# Reshaping a nanobody against a bacterial aldolase domain

The target is a bacterial HpcH/HpaI aldolase/citrate lyase domain-containing protein, and the binder is a 126-residue nanobody.

Target sequence: MLTSPLRLLFITNQPEVAAYVCARGVDRVFVDLEVLGKHERQGHLDTVISRHSLADVTRVRESVPPGKLLVRVNPVNPGSAEEVDEVLRRGADVVMLPMFRTPAEVETFCALVAGRARVCLLVETLGAMESLGRFSGCAASTRSTSG

Starting nanobody: QVQLQESGGGLVQAGGSLTLSCAVSGLTFSRYLFGWFRQAPGKEREFVAAIFGLTGITYYTDSVKGRFTISRDNAKNTVFLQMNSLKPEDTAVYYCAAESILSLRRLTEPEDYNYWGQGTQVTVSS

A model of the two together, with the target as the first chain:
């Protein structure tokens, strides 16, 4: 995750759309493999729950410049090692972890990626927000500042 | 103020052993990833090993697996690198580094760590 400008993400599993939006300045093309718990959040709405696949990662990779392919995986689960390995083998530049609640989950996920791609953390649970500390400044104490 | 201080470097013969220490202050140890990096003359700084402060999960670059062991003592806020079966190609300045697990993007990338020690020289003679 970068510390400065806004990045534009565009979700698609269609290579032609991915190529088009990258040419128009989108920062990341977003392929979404998350399915665990998603039905509970969206299943009561009369909408189609989008499902992308590992095959979509491969197809979209071919149309997306290096550095712009982001893949959201499932929350940490017993199958995470295999999922992360497959996503990385298919060329993901950024791997996004959704729905984490604890620092231990973050450490586990980062270790699975093992520096093979950039990690992106999606803060979307109360536990994740509590791990960040108070909004007003906990993170600033961890940065190099002139003192 | 965050400070990292390496110690334990020196001259050792090939096949020998050294233990490096990194004393850490000014941060909450369990919220950080700690890494060892090294830089040989004329080369870029390269990743050696990392350990997560909370769980103790470790990761190693391939060239040191089975020879080096990273560990930590959370009570003493200290990270260690045990270096066994040293080879001349291990000769380098070794750096301790730290980064928050919530800010980290790649654990092997030096530019993703905000806190660094000053380095300790390890020289392995043939």
């Amino acid at each position: 995750m970068l510390t400065s400008p806004l990045r534009l993400l565009f979700i698609t599993n269609q290579p032609e759309v991915a190529a088009y939006v990258c040419a128009r300045g989108v920062d990341r093309v977003f392929v979404d493999l998350e399915v665990l718990g998603k039905h509970e959040r969206q299943g009561h709405l009369d909408t189609v729950i989008s499902r992308h696949s590992l095959a979509d990662v491969t197809r979209v990779r071919e149309s997306v410049p290096p550095g712009k392919l982001l893949v959201r995986v499932n929350p940490v689960n017993p199958g995470s090692a295999e999922e992360v390995d497959e996503v990385l083998r298919r060329g993901a530049d950024v791997v996004m972890l959704p729905m984490f609640r604890t620092p231990a989950e973050v450490e586990t996920f980062c270790a699975l990626v093992a520096g093979r791609a950039r990690v992106c953390l999606l803060v979307e649970t109360l536990g994740a927000m509590e791990s960040l500390g108070r909004f007003s400044g906990c993170a600033a104490s961890t940065r190099s500042t002139s003192g | 103020q965050v400070q990292l201080q390496e110690s334990g470097g020196g001259l050792v013969q090939a096949g020998g052993s050294l233990t490096l220490s990194c004393a850490v202050s000014g941060l909450t140890f369990s919220r950080y990833l700690f890494g060892w990096f090294r830089q040989a003359p004329g080369k870029e700084r390269e990743f050696v090993a990392a350990i997560f402060g909370l769980t103790g999960i470790t990761y190693y670059t391939d060239s040191v697996k089975g020879r080096f062991t990273i560990s930590r003592d959370n009570a003493k806020n200290t990270v260690f690198l045990q270096m066994n079966s040293l080879k001349p190609e291990d000769t380098a300045v070794y750096y301790c580094a730290a980064e928050s697990i919530l800010s980290l993007r790649r654990l092997t990338e030096p530019e993703d760590y905000n806190y660094w020690g000053q380095g300790t020289q390890v020289t392995v003679s043939s």

Residues are numbered sequentially along each chain, without an antibody numbering scheme. All structures here, and all verdicts on binding, come from computation rather than experiment.

The nanobody's CDR2 lies along a target helix. Its Phe52, Leu54, Ile57 and Tyr59 cover the target from Pro103 to Ala114, while Thr55 and the backbone of Leu54 hydrogen-bond to target Glu107.

In CDR3, Ile101 meets the same helix, Leu102 touches target Leu121 and Leu132, and Leu107 rests on target Ala114. The binder's Arg105 pairs its backbone with target Val119, and its Arg105, Arg106 and Glu111 gather around target Arg118, with Glu111 forming a salt bridge.

Each step modifies the reference, meaning the best design so far. Substitutions always refer to the nanobody.

## Step 1: L107F

L107F, in CDR3, is expected to reduce affinity sharply. The binder's Leu107 rests on target Ala114, whereas the phenylalanine variant has no reliable placement. A rigid ring may be too bulky for this spot. The starting design remains the reference.

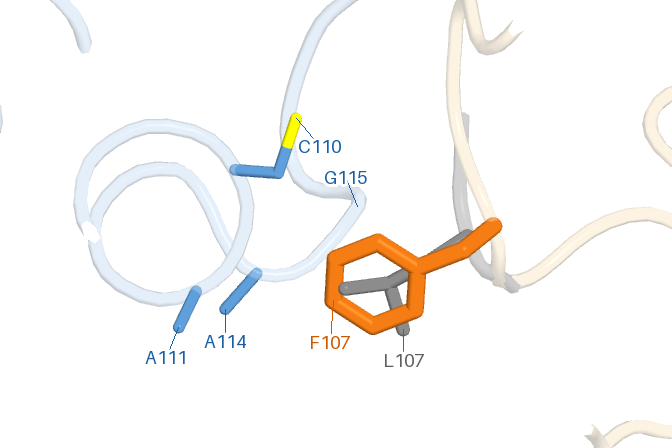
L107F overlaid on the earlier pose near target Ala111 and Ala114, with the old side chain gray, the new one orange and target residues blue. Throughout, dashed lines are the polar contacts of just the one model drawn; the discussion ignores those that don't recur across predictions.

## Step 2: L102F

With L102F, also in CDR3, predicted binding is improved. The leucine touches target Leu121 and Leu132. The pose shifts, and phenylalanine keeps those partners while reaching target Phe100, Pro103, Val106 and Ser131. The larger ring probably fills this mostly hydrophobic patch more completely. This variant becomes the reference.

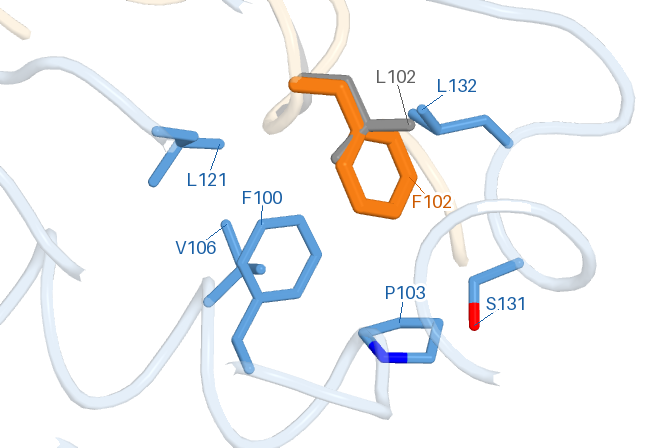
L102F with target Phe100, Pro103, Val106, Leu121, Ser131 and Leu132.

## Step 3: R31Y + I101M + N114Q

R31Y + I101M + N114Q underperforms badly in silico and is dropped. In the reference, CDR1's Arg31 hydrogen-bonds to the backbone of target Ser131, and CDR3's Ile101 sits against target Pro103, Val106 and Glu107. The binder's Asn114 has no lasting contact. Flexible methionine might fit the helix less snugly than isoleucine, but the variant's pose is uncertain and no substitution can be singled out.

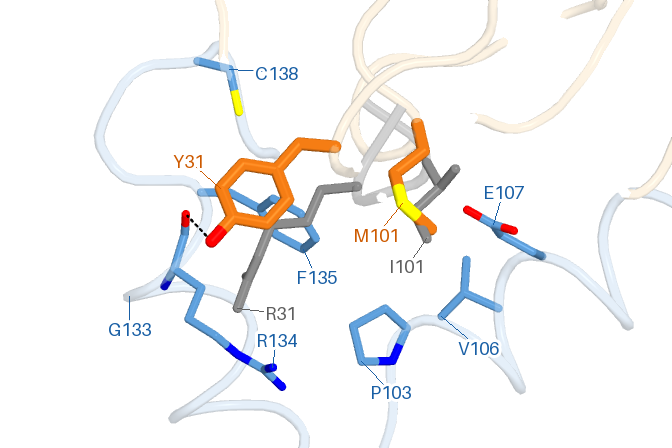
I101M and R31Y with target Pro103, Val106, Glu107 and Phe135.

## Step 4: G53D + L54D + N114L

Predicted binding is greatly reduced by G53D + L54D + N114L. CDR2's Gly53 grazes target Glu107, and Leu54 covers target Pro103, Ala104 and Glu107, while position 114 lies off the interface. No dependable complex emerges. Two aspartates beside a glutamate could be repelled, and one replaces a hydrophobic contact, though their effects are not separated. The reference stands.

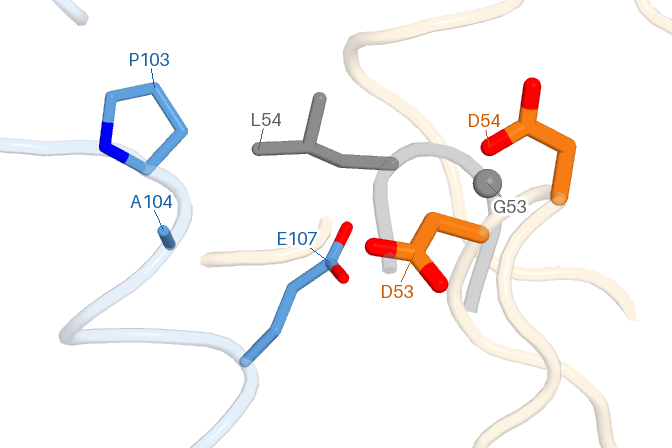
L54D and G53D overlaid on the earlier pose beside target Pro103, Ala104 and Glu107.

## Step 5: S30N + L54F + E99M

S30N + L54F + E99M is expected to weaken binding considerably, so it is set aside. The binder's Ser30 only brushes target Glu107, and its Glu99 has no steady partner. Of the three, Leu54 is the substantial contact. Phenylalanine preserves its hydrophobic character but may be the wrong shape for the helix. With the variant's placement unresolved, that remains a guess.

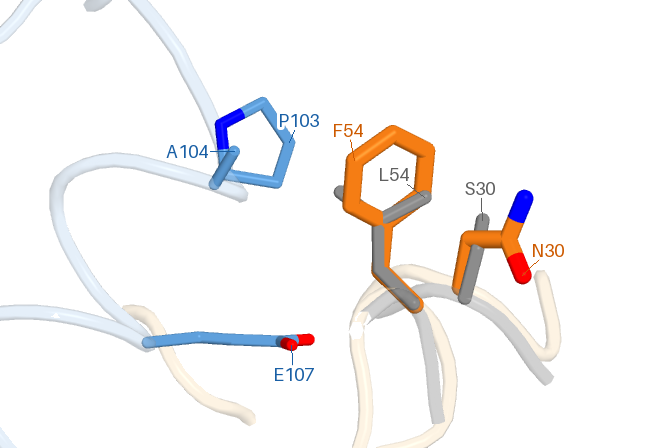
L54F and S30N near target Pro103, Ala104 and Glu107.

## Step 6: S30T + T55R + F102L

The combination S30T + T55R + F102L falls far behind in silico, and the reference is retained. Alongside a modest change in CDR1, it removes the Thr55 hydroxyl that bonds to target Glu107 and the ring that fills the hydrophobic patch. Arginine might seem a natural partner for glutamate, yet no convincing pose results. Its length may be awkward at such close range, although the other substitutions cloud the issue.

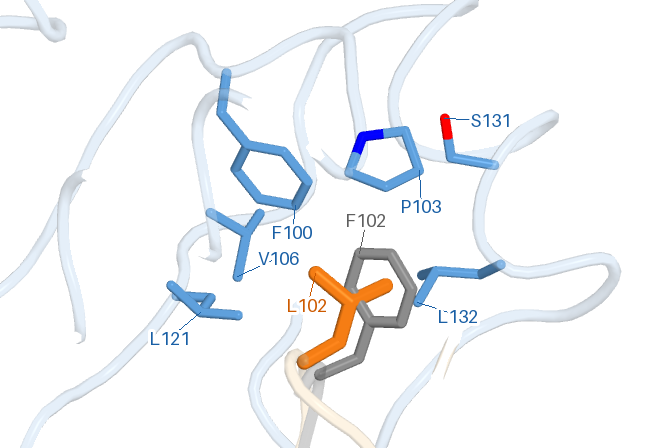
F102L overlaid on the earlier pose among target Phe100, Val106, Leu121 and Leu132.

## Step 7: F102V

F102V alone brings a steep fall in predicted affinity. The reference's phenylalanine spans the patch from target Phe100 to Leu132, while the valine variant cannot be placed with confidence. Valine is probably too short to reach across, so hydrophobicity seems insufficient without size. Phenylalanine stays.

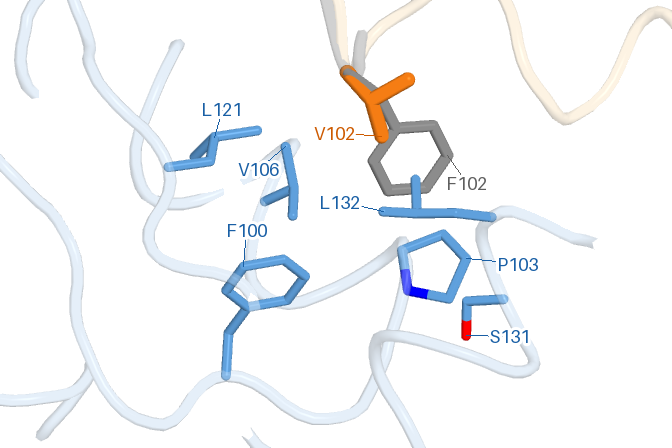
F102V facing target Phe100, Pro103, Val106, Leu121 and Leu132.

## Step 8: R106G

R106G, in CDR3, is expected to reduce affinity markedly and is discarded. The arginine lies against target Ala117 and Arg118, and with glycine the model finds no trustworthy arrangement. Having no side chain at all may both sacrifice contact and leave the loop too flexible.

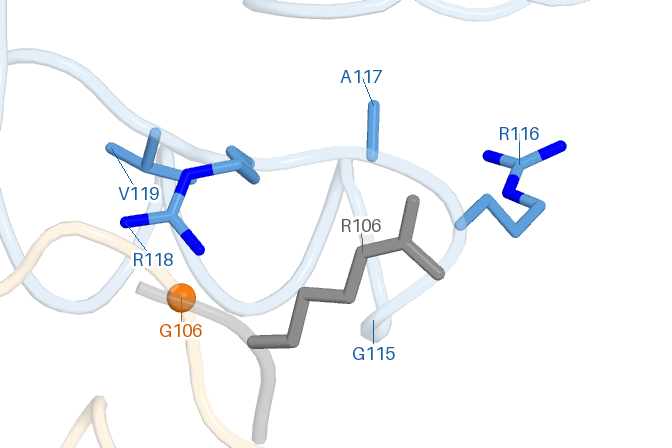
R106G beside the target stretch from Gly115 to Val119.

## Step 9: F102L + R106P + L107Y

For F102L + R106P + L107Y, predicted binding is much reduced. The reference residues touch the hydrophobic patch, target Ala117 and Arg118, and target Ala114, respectively, and the variant has no well-defined pose. Leucine shrinks a useful side chain, proline constrains the backbone, and tyrosine adds a ring where phenylalanine already fared poorly. Any could contribute, and none is kept.

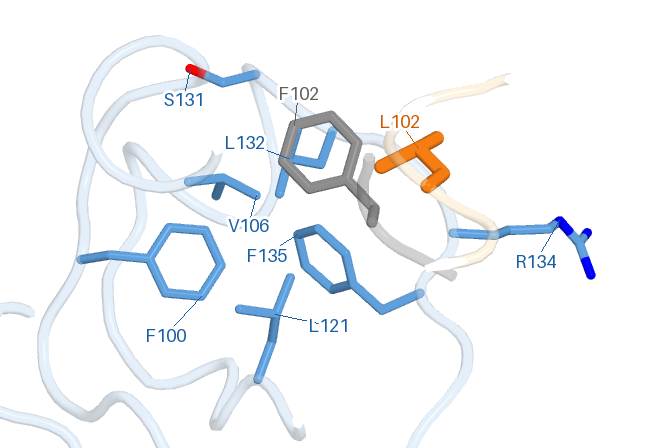
F102L with target Phe100, Val106, Leu121, Leu132 and Phe135.

## Step 10: I101Y

I101Y strongly underperforms the reference in silico. The binder's isoleucine nestles against target Pro103, Val106 and Glu107, but the tyrosine variant does not dock convincingly. Its long ring may crowd the helix, even though an aromatic residue suits the position next door. Isoleucine is retained.

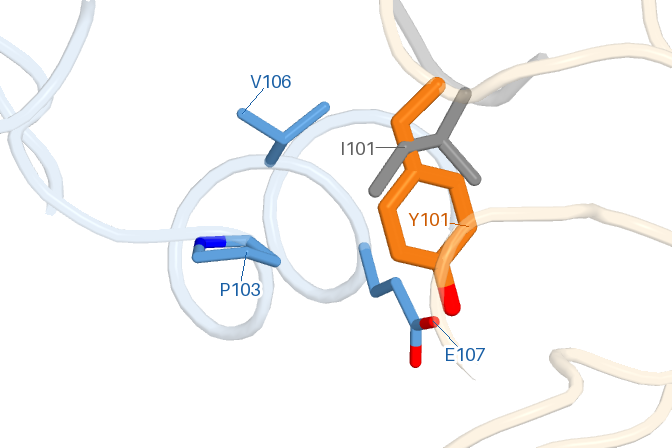
I101Y overlaid on the earlier pose against target Pro103, Val106 and Glu107.

## Step 11: F52L

A large loss of affinity is predicted for F52L, in CDR2. The binder's Phe52 covers target Glu107, Cys110 and Ala111, and with leucine the binding mode becomes uncertain. A broad, flat ring probably covers this helix face better than a smaller branched chain, so it stays.

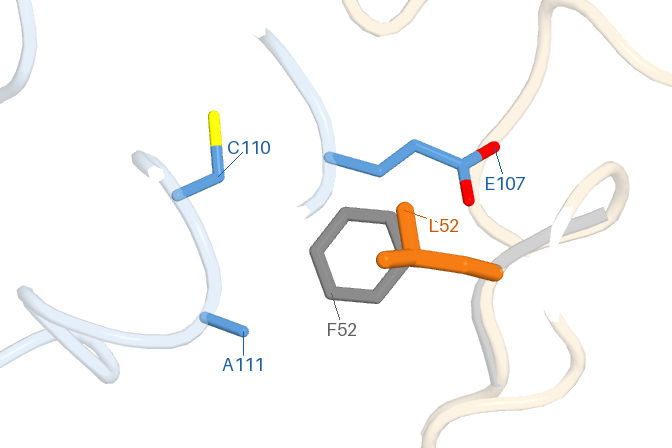
F52L overlaid on the earlier pose next to target Glu107, Cys110 and Ala111.

## Step 12: Y32E

With Y32E, in CDR1, predicted binding drops steeply. The tyrosine makes only glancing contact with target Glu107, yet the variant lacks a credible pose. Direct contacts explain little here. Charge repulsion or lost support for the binding loops are both possible. The reference is unchanged.

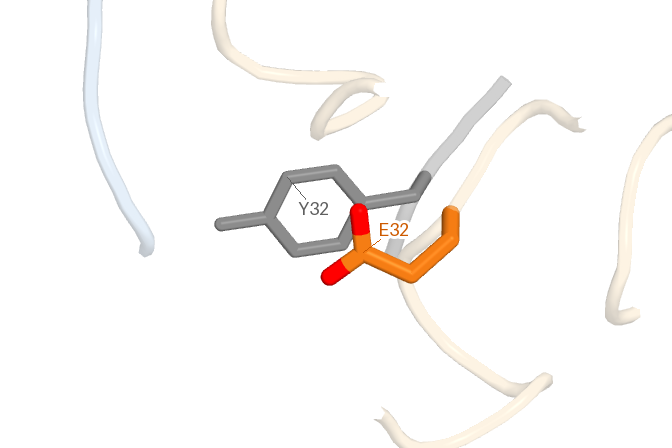
Y32E, with no target residue close enough to be drawn.

## Step 13: D112Y

D112Y, in CDR3, is also expected to reduce affinity severely and is not adopted. The aspartate has no consistent target contact, so the contacts do not explain why the variant's placement is unreliable. The residue may help shape its own loop.

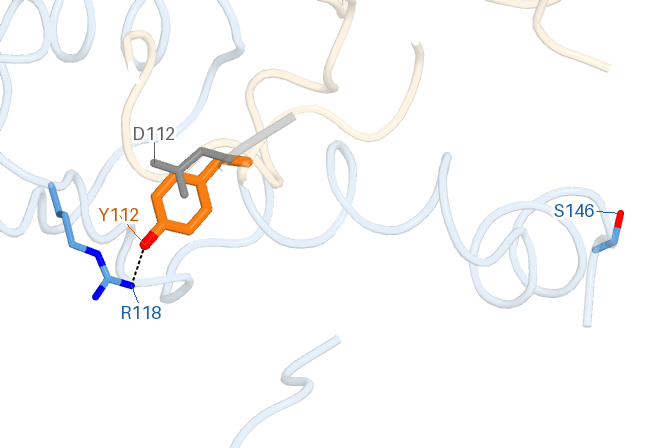
D112Y with target Arg118 and Ser146.

## Step 14: R31G

R31G, in CDR1, is expected to enhance affinity. The arginine leans on target Ser131 and hydrogen-bonds to its backbone, whereas glycine merely skims target Phe135. The contacts alone do not account for the gain. Perhaps the long side chain costs more to accommodate than its hydrogen bond repays. This variant is the new reference.

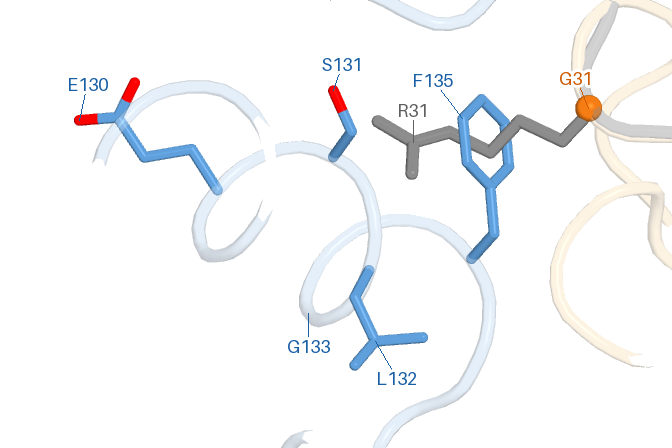
R31G near target Ser131, Leu132 and Phe135.

## Step 15: S30R + F52L + L104A

S30R + F52L + L104A does far worse in silico and is not carried forward. The binder's Ser30 lightly touches target Glu107 and Phe135, and its Leu104 grazes target Val119. The variant, which has no secure pose, also gives up the Phe52 ring on the helix. Since F52L was damaging alone, it may be enough to explain the result.

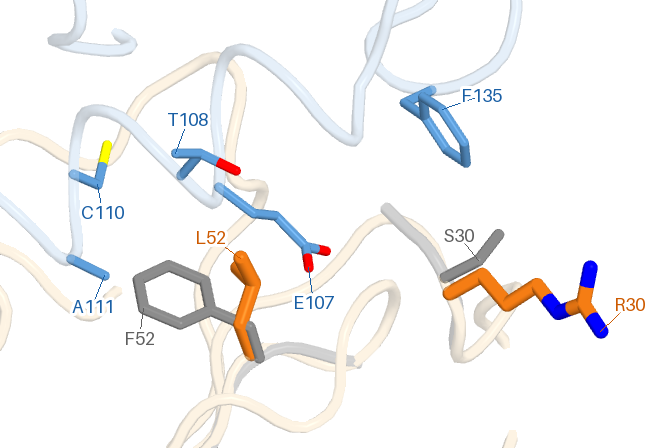
F52L and S30R overlaid on the earlier pose with target Glu107, Cys110, Ala111 and Phe135.

## Step 16: L54N + T55R + L107V

Predicted binding is heavily reduced with L54N + T55R + L107V. In the reference, Leu54 and Thr55 cover target Pro103 and Ala104 and hydrogen-bond to target Glu107, while Leu107 meets target Ala114. The variant's position is unresolved. A more polar residue, a longer one and a shorter one could each upset these close fits, and all are dropped.

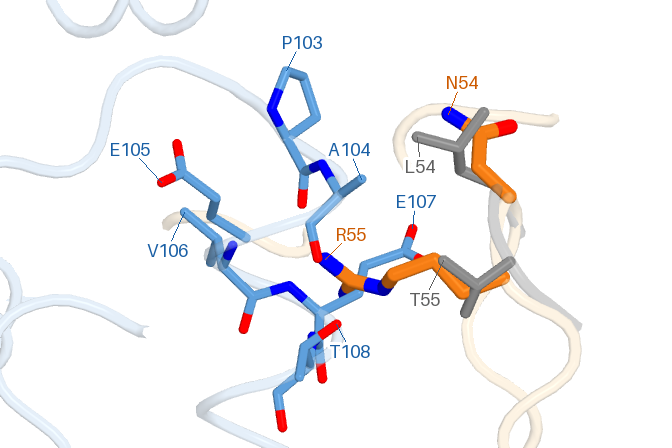
L54N and T55R overlaid on the earlier pose along target Pro103 to Thr108.

## Step 17: Y59L + R105T + R106N

Y59L + R105T + R106N outperforms the reference in silico and replaces it. In CDR2, leucine preserves the tyrosine's contact with target Ala114. In CDR3, Arg105 had placed its positive charge near target Arg7 and Arg118. Threonine removes that charge while still touching Arg118 and pairing with the backbone of target Val119.

The binder's Asn106 trades the arginine's contacts with target Ala117 and Arg118 for contact with target Gly115, including a hydrogen bond to its backbone. Less repulsion and the new bond are plausible benefits, but credit belongs to the three substitutions as a group.

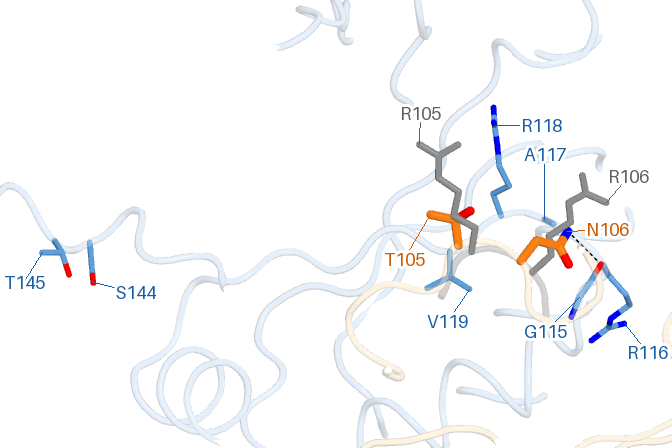
R105T and R106N alongside target Gly115, Ala117, Arg118 and Val119.

## The resulting design

The best design overall carries R31G + Y59L + L102F + R105T + R106N. Its predicted binding is far better than that of the start, and its interface is modelled with confidence.

Final nanobody: QVQLQESGGGLVQAGGSLTLSCAVSGLTFSGYLFGWFRQAPGKEREFVAAIFGLTGITLYTDSVKGRFTISRDNAKNTVFLQMNSLKPEDTAVYYCAAESIFSLTNLTEPEDYNYWGQGTQVTVSS

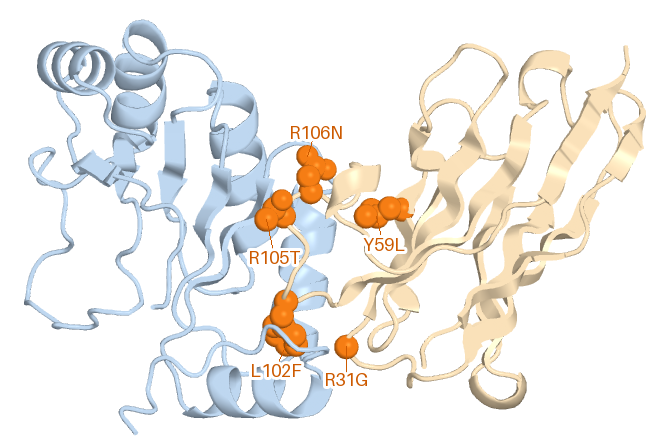
The final complex, with the target pale blue, the binder pale orange and side chains that differ from the start shown as orange spheres.

## What this target wants from a binder

The predictions favor closely fitted hydrophobic side chains on and beside the target's helix. The binder's positions 52 and 102 do best with phenylalanine, one over target Cys110 and Ala111, the other in the patch around target Phe100, Val106 and Leu132. Positions 101 and 107 favor isoleucine and leucine over the aromatic replacements tried. Leu54 and Thr55 supply packing and hydrogen bonds to target Glu107, though they were only ever changed in combinations.

Near target Arg118, the favored design uses neutral polar residues, Thr105 and Asn106, which bond to the target's backbone. Glycine is preferred to arginine at binder position 31.

The predictions argue against smaller side chains at binder positions 52 and 102, glycine at 106 and, more tentatively, acidic residues near target Glu107. They also favor keeping the binder's Tyr32 and Asp112, which appear to matter despite making little or no contact with the target.